A methionine in a loop of the target, a prolyl-tRNA synthetase associated domain-containing protein from Lachnospiraceae, offers its flexible, nonpolar side chain to a 72-residue helical minibinder. All structures and binding effects described here are computed, and none has been tested experimentally.

Target: METSLNFRYTKEKVLDFLDKQGIPYHYKSHEAVYTMEEIERAGIISDGIVFKNLFLRDDKGKNHVLVSVPEAAHIDYKWLNEQVGLKRLGMASGERLEKYLGVEQGSVSPLGVLNDAEHEVLVVMDKKLSDDTEVVVHPNDNTMSVWMKYKDLKKLVTGLGNRLVLLEFEEEVVG

Starting binder: MKEELIKKIRELLEMFYAQGILQPGRESFLEDAIYFLGLPEEAEKLGMTIEELRELVKKEAEEFVEAVKKSR

This is the structural model for those sequences.
């Protein structure tokens, strides 16, 4: 059945959703970005905290976890597994990205949970980041970046029905 | 077989790239990649040190990024 793909949240529909929810945001369009170096060259980092996003699955492939944290956060995966109560988390394939987050051609984003039909993806975010911090995420398309308040992003995730777990991440270790 | 390890590295690099987190110049990327490759078991099977494996992953990641840039 192909009809669900025709109604997935693309970048324009993500912005429409934010408008309808009354969530303040601004955005920039740019060439597609695939690396953090490209994001820096596009001038995106200058006025917000850029997130990195890892879409993981457990060893049985039944549970999926989206880790959306500041780019500089260090992820201890053994600790993460313990905190979320799952066995060994691994990288999810592109097929799973499309199925659960509706992002085939775009970058992973916490806004991808708009496409999570059963809202079964567990979202993990940073506990220490302040509610008033502006964060930078893709609207399910890596040709656009959206700035929004962290508190609004967290409320969006839980409001959709996804479970949200906040954890304290250490900063990247220096030498 | 070293060839089999290189295939696993490249498959992982494709996943990192698709998720937008491929950063061959960052230590955190190398730590993440080594974790997801299932090390040190893989290194031990090939008689490699962890440092030799880190260098291999870094080399493959740099080559991957260059190949992608040329294809765009």
């Amino acid at each position: 059945m192909e009809t669900s793909l025709n109604f997935r949240y693309t970048k324009e529909k993500v912005l429409d959703f934010l408008d309808k929810q009354g969530i303040p945001y601004h955005y920039k369009s740019h060439e597609a970005v695939y690396t953090m170096e490209e994001i820096e060259r596009a001038g995106i980092i200058s006025d917000g905290i850029v997130f990195k996003n890892l879409f993981l699955r457990d060893d049985k492939g039944k549970n999926h976890v989206l880790v959306s944290v500041p780019e500089a956060a260090h992820i201890d995966y053994k600790w993460l597994n313990e905190q979320v109560g799952l066995k060994r988390l691994g990288m999810a394939s592109g097929e799973r990205l499309e199925k659960y987050l509706g992002v085939e051609q775009g970058s992973v984003s916490p806004l991808g949970v708009l496409n999570d039909a059963e809202h079964e993806v567990l979202v993990v975010m940073d506990k220490k980041l302040s509610d008033d911090t502006e964060v930078v995420v893709h609207p399910n398309d890596n040709t656009m970046s959206v700035w929004m308040k962290y508190k609004d992003l967290k409320k969006l995730v839980t409001g959709l029905g996804n479970r949200l777990v906040l954890l304290e991440f250490e900063e990247e270790v220096v030498g | 077989m070293k060839e089999e390890l290189i295939k696993k590295i490249r498959e992982l690099l494709e996943m990192f790239y698709a998720q937008g987190i491929l950063q061959p110049g960052r230590e955190s990327f190398l730590e993440d990649a080594i974790y997801f490759l299932g090390l040190p078991e893989e290194a031990e099977k090939l008689g490699m040190t962890i440092e030799e494996l880190r260098e291999l992953v870094k080399k493959e990641a740099e080559e991957f990024v260059e190949a992608v840039k040329k294809s765009r």

Initially, that methionine, Met91, meets binder Leu12, Met15, Phe16, Gln19 and Phe36, while binder Arg26 pairs with target Glu71 and Glu172.

Variant A18I/Q23N/S28A, assessed against the target, gives a predicted gain in affinity. In the loop after the binder's first helix, the shorter amide of Asn23 keeps the hydrogen bond to target Glu71, adds one to Glu40 and contacts Glu37. Ala28, in helix 2, rests against target Ala72 and bonds to Glu172 through its own backbone, while Ile18 only grazes the surface. The contributions cannot be separated, and all three mutations enter the running best.

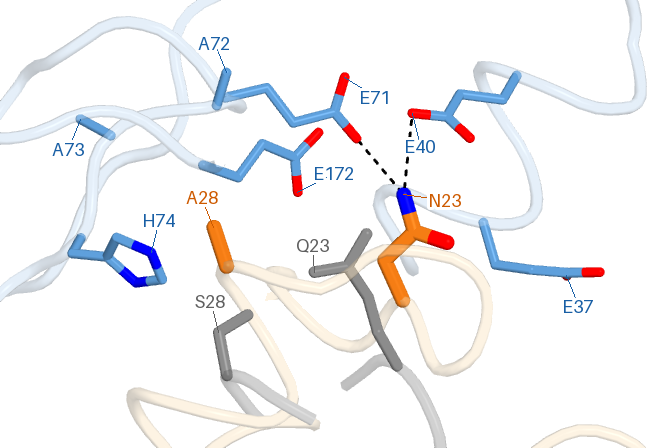
S28A and Q23N near target Glu40, Glu71, Ala72 and Glu172, with old side chains gray, new ones orange and target residues blue. The close-ups each come from a single predicted structure, whose polar contacts are dashed; the discussion ignores those that don't recur across predictions.

Binding with F16L/R26L/F36K is predicted to worsen sharply, and the model finds no reliable placement. Both phenylalanines had touched target Met91, and Arg26 had formed salt bridges with target Glu40, Glu71 and Glu172. Removing aromatic packing and charge pairing together probably costs too much.

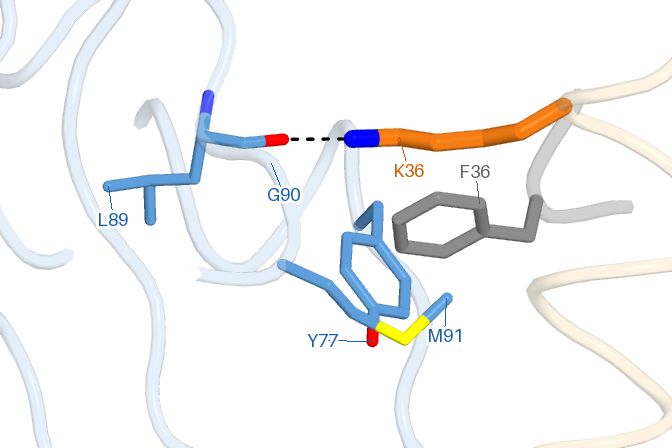
F36K beside target Tyr77, Gly90 and Met91.

I21R/P24S/E27D likely makes a far looser binder than the running best, by prediction. Arg21 brings a positive charge close to target Lys52, suggesting repulsion. Ser24 retains little of the proline's contact with target Glu37, and Asp27 loses hold of target Glu172.

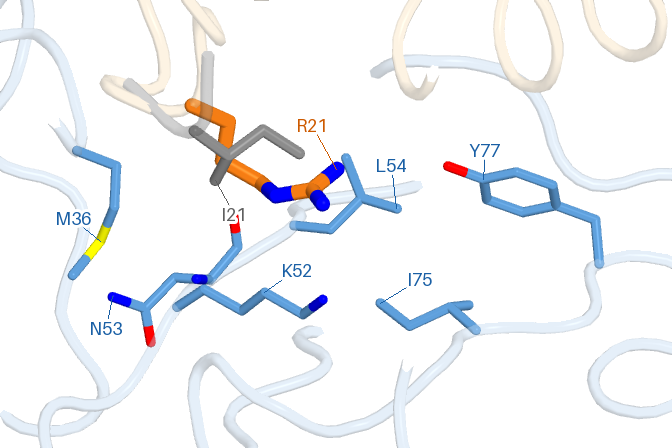
I21R beside target Lys52, Asn53 and Leu54.

Variant L22F/K69H shows a computed loss in affinity. Phe22 still lies against target Thr35 but lacks the leucine's backbone hydrogen bond to Met36. In helix 4, His69 gives up a salt bridge to target Glu37, though it also removes a like charge near Arg41. Either lost bond could matter.

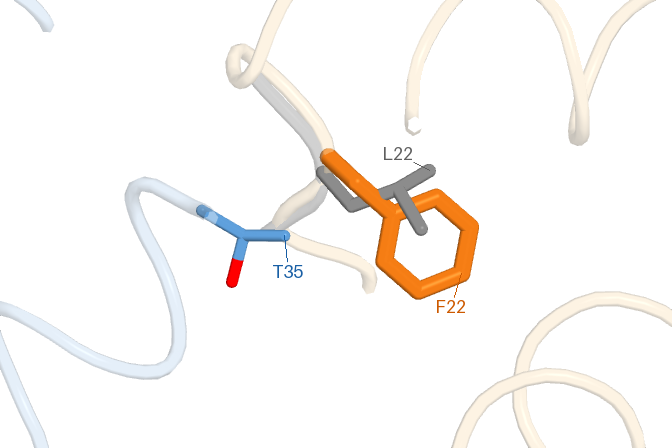
L22F beside target Thr35.

Binding with A28G/E66K/R72K is expected to weaken. Gly28 lacks the methyl group that rested on target Ala72, and glycine generally destabilizes helices. Lys66 forfeits the glutamate's salt bridge to target Arg41. Lys72 preserves the arginine's contacts with target Tyr34 and Glu38, making it the least likely cause.

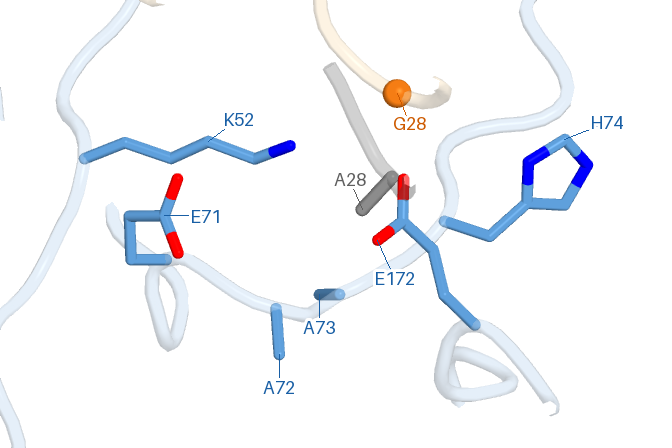
A28G beside target Ala72 and Glu172.

M15R/I18S/I21Y yields a looser binder in the model. Ser18 gains a backbone hydrogen bond to target Gly106, and Tyr21 bonds to target Lys52. However, Arg15 replaces a nonpolar partner of target Met91 with a positive charge near target Arg57, which may outweigh those additions.

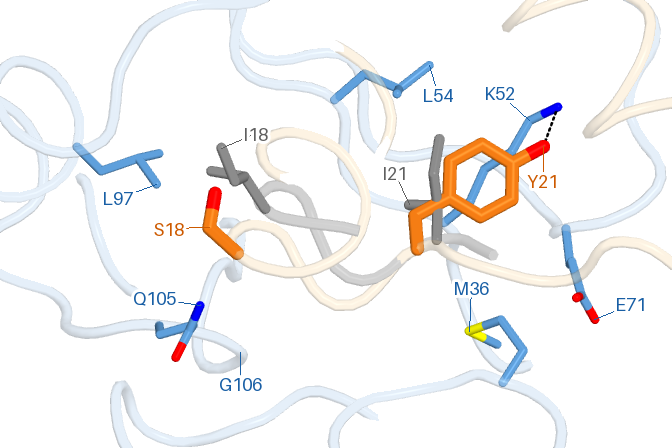
I21Y and I18S near target Lys52, Leu54, Gln105 and Gly106.

Variant D32S/F36K brings a large predicted loss in affinity, with no dependable bound arrangement. Asp32 had paired with target Lys52 and bonded to the backbone of Ile75, while Phe36 had lain against target Tyr77 and Met91. Serine cannot supply the charge, and lysine is probably a poor substitute for the ring.

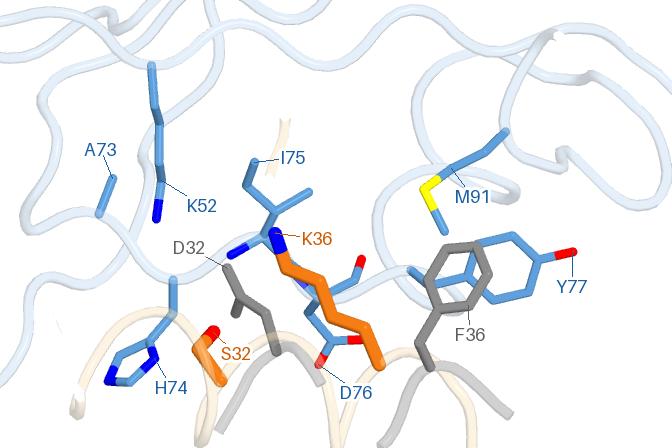
F36K and D32S, laid onto the earlier design's pose, near target Lys52, Ile75, Tyr77 and Met91.

Modeled binding with F16L/I21F/E31L deteriorates greatly. The mutations remove a ring from target Met91, add bulk near Leu54 and withdraw an acidic neighbor from His74. The variant's placement is too uncertain for new contacts to explain the result.

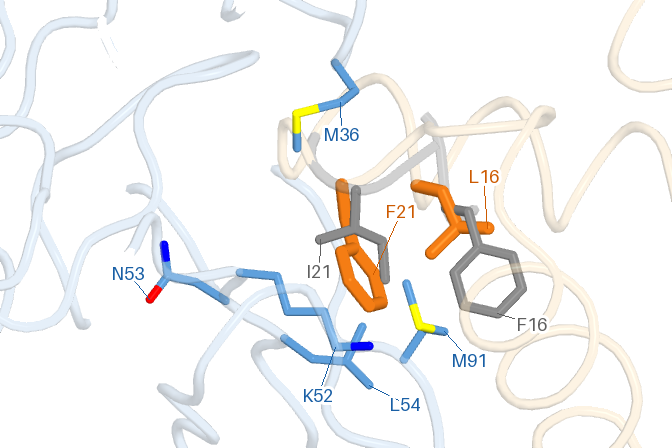
I21F and F16L near target Lys52, Leu54 and Met91.

F16H/Y17F/R72E is expected to make the binder much looser than the running best. Glu72 turns a salt bridge with target Glu38 into a meeting of like charges and loses contact with Tyr34. His16 offers target Met91 a more polar ring, and Phe17 no longer touches target Thr35. Each could contribute.

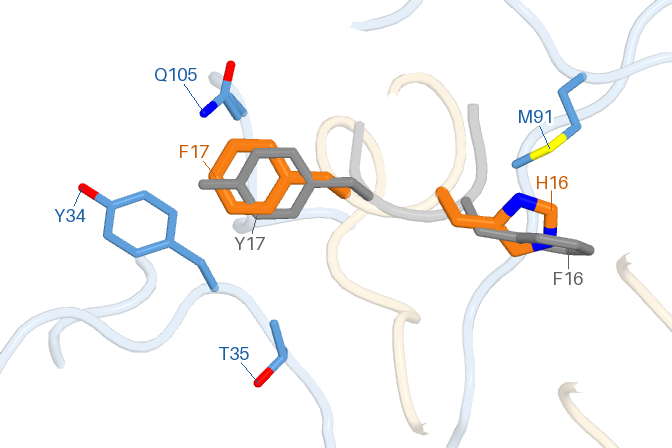
Y17F and F16H near target Tyr34, Thr35, Met91 and Gln105.

Variant E27P/E31D gives a computed gain in affinity. Pro27 keeps contact with target Glu172 while removing a neighboring negative charge, plausibly compensating for a lost backbone hydrogen bond. Proline is also generally tolerated near the start of a helix. The shorter Asp31 hydrogen-bonds to target His74, which the glutamate only touched. Both mutations join the running best.

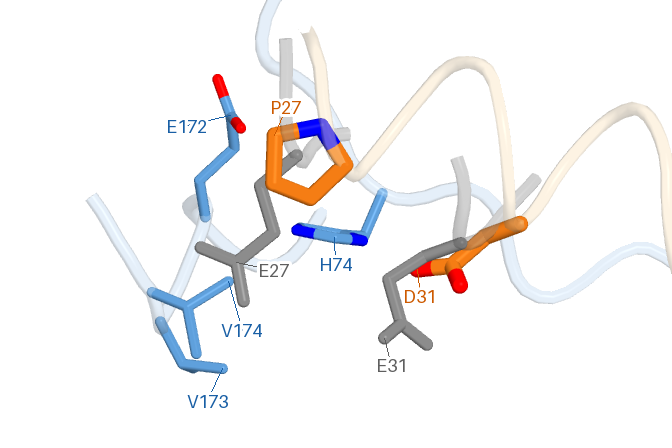
E27P and E31D near target His74, Glu172 and Val174.

Binding with L22E/D32F/K69R is predicted to fall steeply. Glu22 loses the backbone bond to target Met36 and approaches the like-charged Glu71. Phe32 lies against target Leu54, Ile75 and Tyr77 but sacrifices the Lys52 salt bridge and Tyr77 hydrogen bond. Arg69 scarcely reaches the target. Added nonpolar contact apparently cannot repay these polar losses.

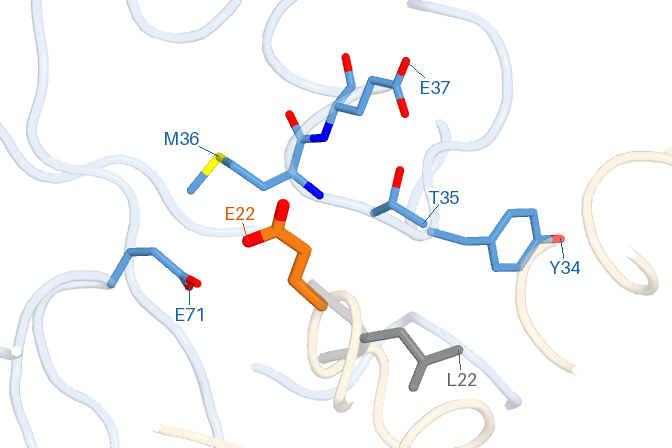
L22E beside target Thr35, Met36 and Glu71.

M15Q/I21V/N23D makes a looser binder by prediction. Gln15 and Val21 retain contact with target Met91 and Leu54, respectively, although glutamine is more polar than methionine. Asp23 loses the hydrogen bond to target Glu40, presumably because a carboxylate, unlike an amide, cannot donate one.

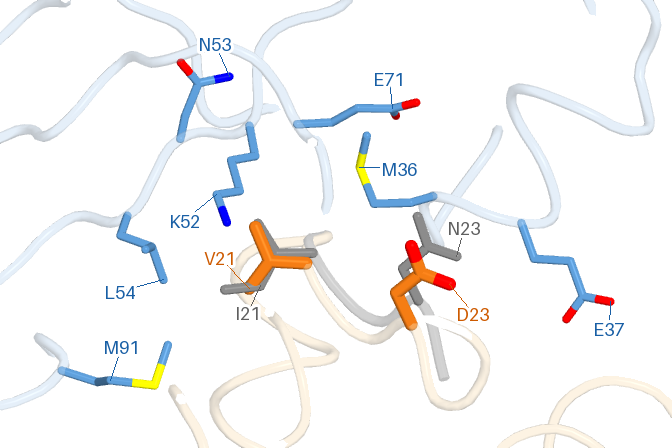
I21V and N23D near target Met36, Glu37, Leu54 and Glu71.

Variant Y17K/R26K/D31E shows a large modeled loss in affinity. Lys17 only skims the surface where tyrosine lay against target Tyr34, Thr35 and Gln105. Lys26 pairs with target Glu40 and Glu71 but loses Glu172, suggesting that arginine's broad guanidinium group spans this cluster better. Glu31 loses contact with target His74.

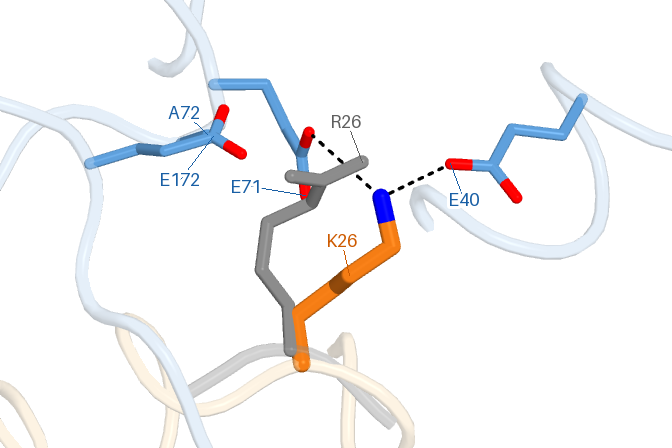
R26K among target Glu40, Glu71, Ala72 and Glu172.

Binding with Y17F/L22I/F36A is expected to worsen greatly. Phe17 and Ile22 keep their predecessors' contacts, whereas Ala36 retains target Tyr77 but loses Leu56, Gly90 and Met91. The missing ring is the likeliest cause, although no variant isolates it.

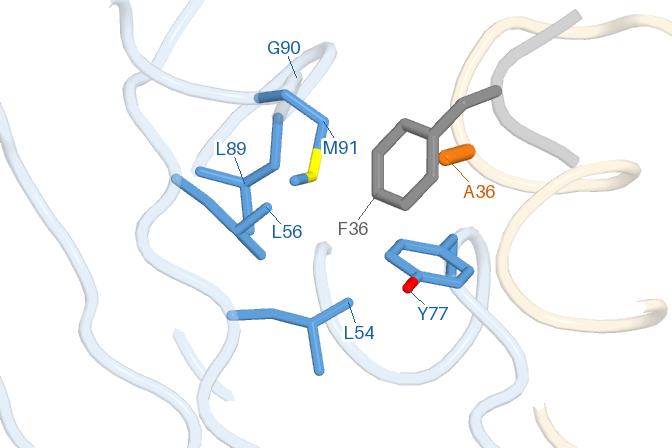
F36A beside target Leu56, Tyr77, Gly90 and Met91.

G20L/L22Y/K69Y is predicted to produce a far looser binder, with no trustworthy docking geometry. Gly20 and Leu22 had lain beside target Thr35 and Met36, so larger side chains may crowd this stretch or distort the binder's loop. The effect of Tyr69 is unclear.

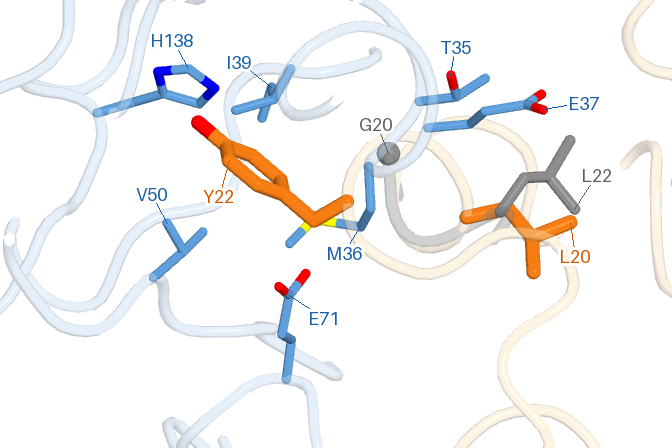
L22Y and G20L near target Thr35, Met36 and Glu37.

Variant Q19H/I21T/I50K brings a predicted gain in affinity. His19 keeps the hydrogen bond to the backbone of target Phe55, loses that to Ala92 and adds contact with Leu54. The small, polar Thr21 touches target Lys52 instead of Leu54, while Lys50 makes no lasting target contact. Elsewhere, binder Phe16 reaches target Leu54, and binder Lys69 pairs with target Glu37. Better packing around Leu54 may explain the gain, and all three mutations are retained.

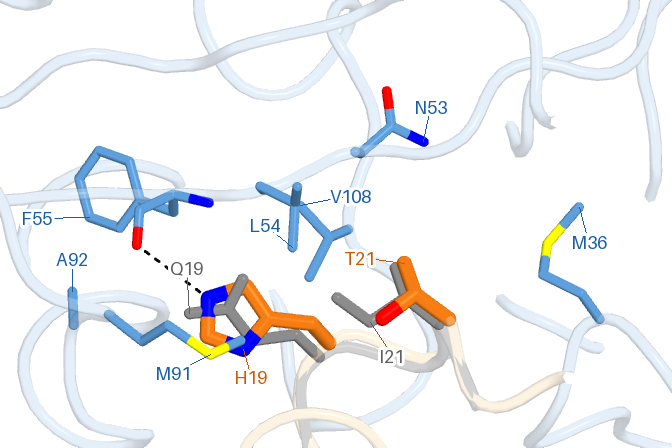
Q19H and I21T near target Leu54, Phe55, Met91 and Ala92.

The best design overall carries A18I/Q19H/I21T/Q23N/E27P/S28A/E31D/I50K and is predicted to bind far better than the start.

Final binder: MKEELIKKIRELLEMFYIHGTLNPGRPAFLDDAIYFLGLPEEAEKLGMTKEELRELVKKEAEEFVEAVKKSR

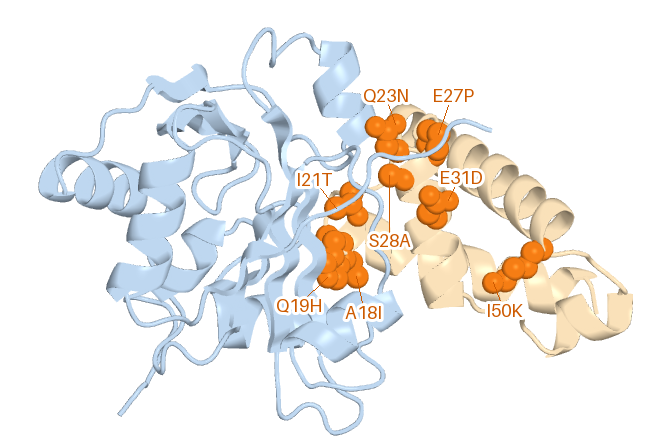
The final complex, with the target pale blue, the binder pale orange and side chains that differ from the start as orange spheres.

The predictions favor nonpolar and aromatic packing around target Met91 and Leu54, supplied by binder Met15, Phe16 and Phe36, with His19 adding a bond to the target backbone. Binder Tyr17 provides a ring against target Tyr34. In the binder's loop, they favor glycine at 20, a small polar residue at 21 and leucine at 22, where backbone bonds reach target Met36 and Glu37. The target's acidic cluster appears best served by a hydrogen-bond donor at binder position 23, arginine at 26 and compact, uncharged Pro27 and Ala28. Binder Asp31 and Asp32 suit target His74 and Lys52, and a positive residue at 72 suits target Glu38.

Because mutations were made in groups, these individual preferences remain inferences. Together, the predictions argue against removing the binder's phenylalanines at 16 and 36, crowding its loop at 20 to 22, trading salt bridges for nonpolar bulk, or placing like charges beside target Lys52, Arg57, Glu38 or Glu71.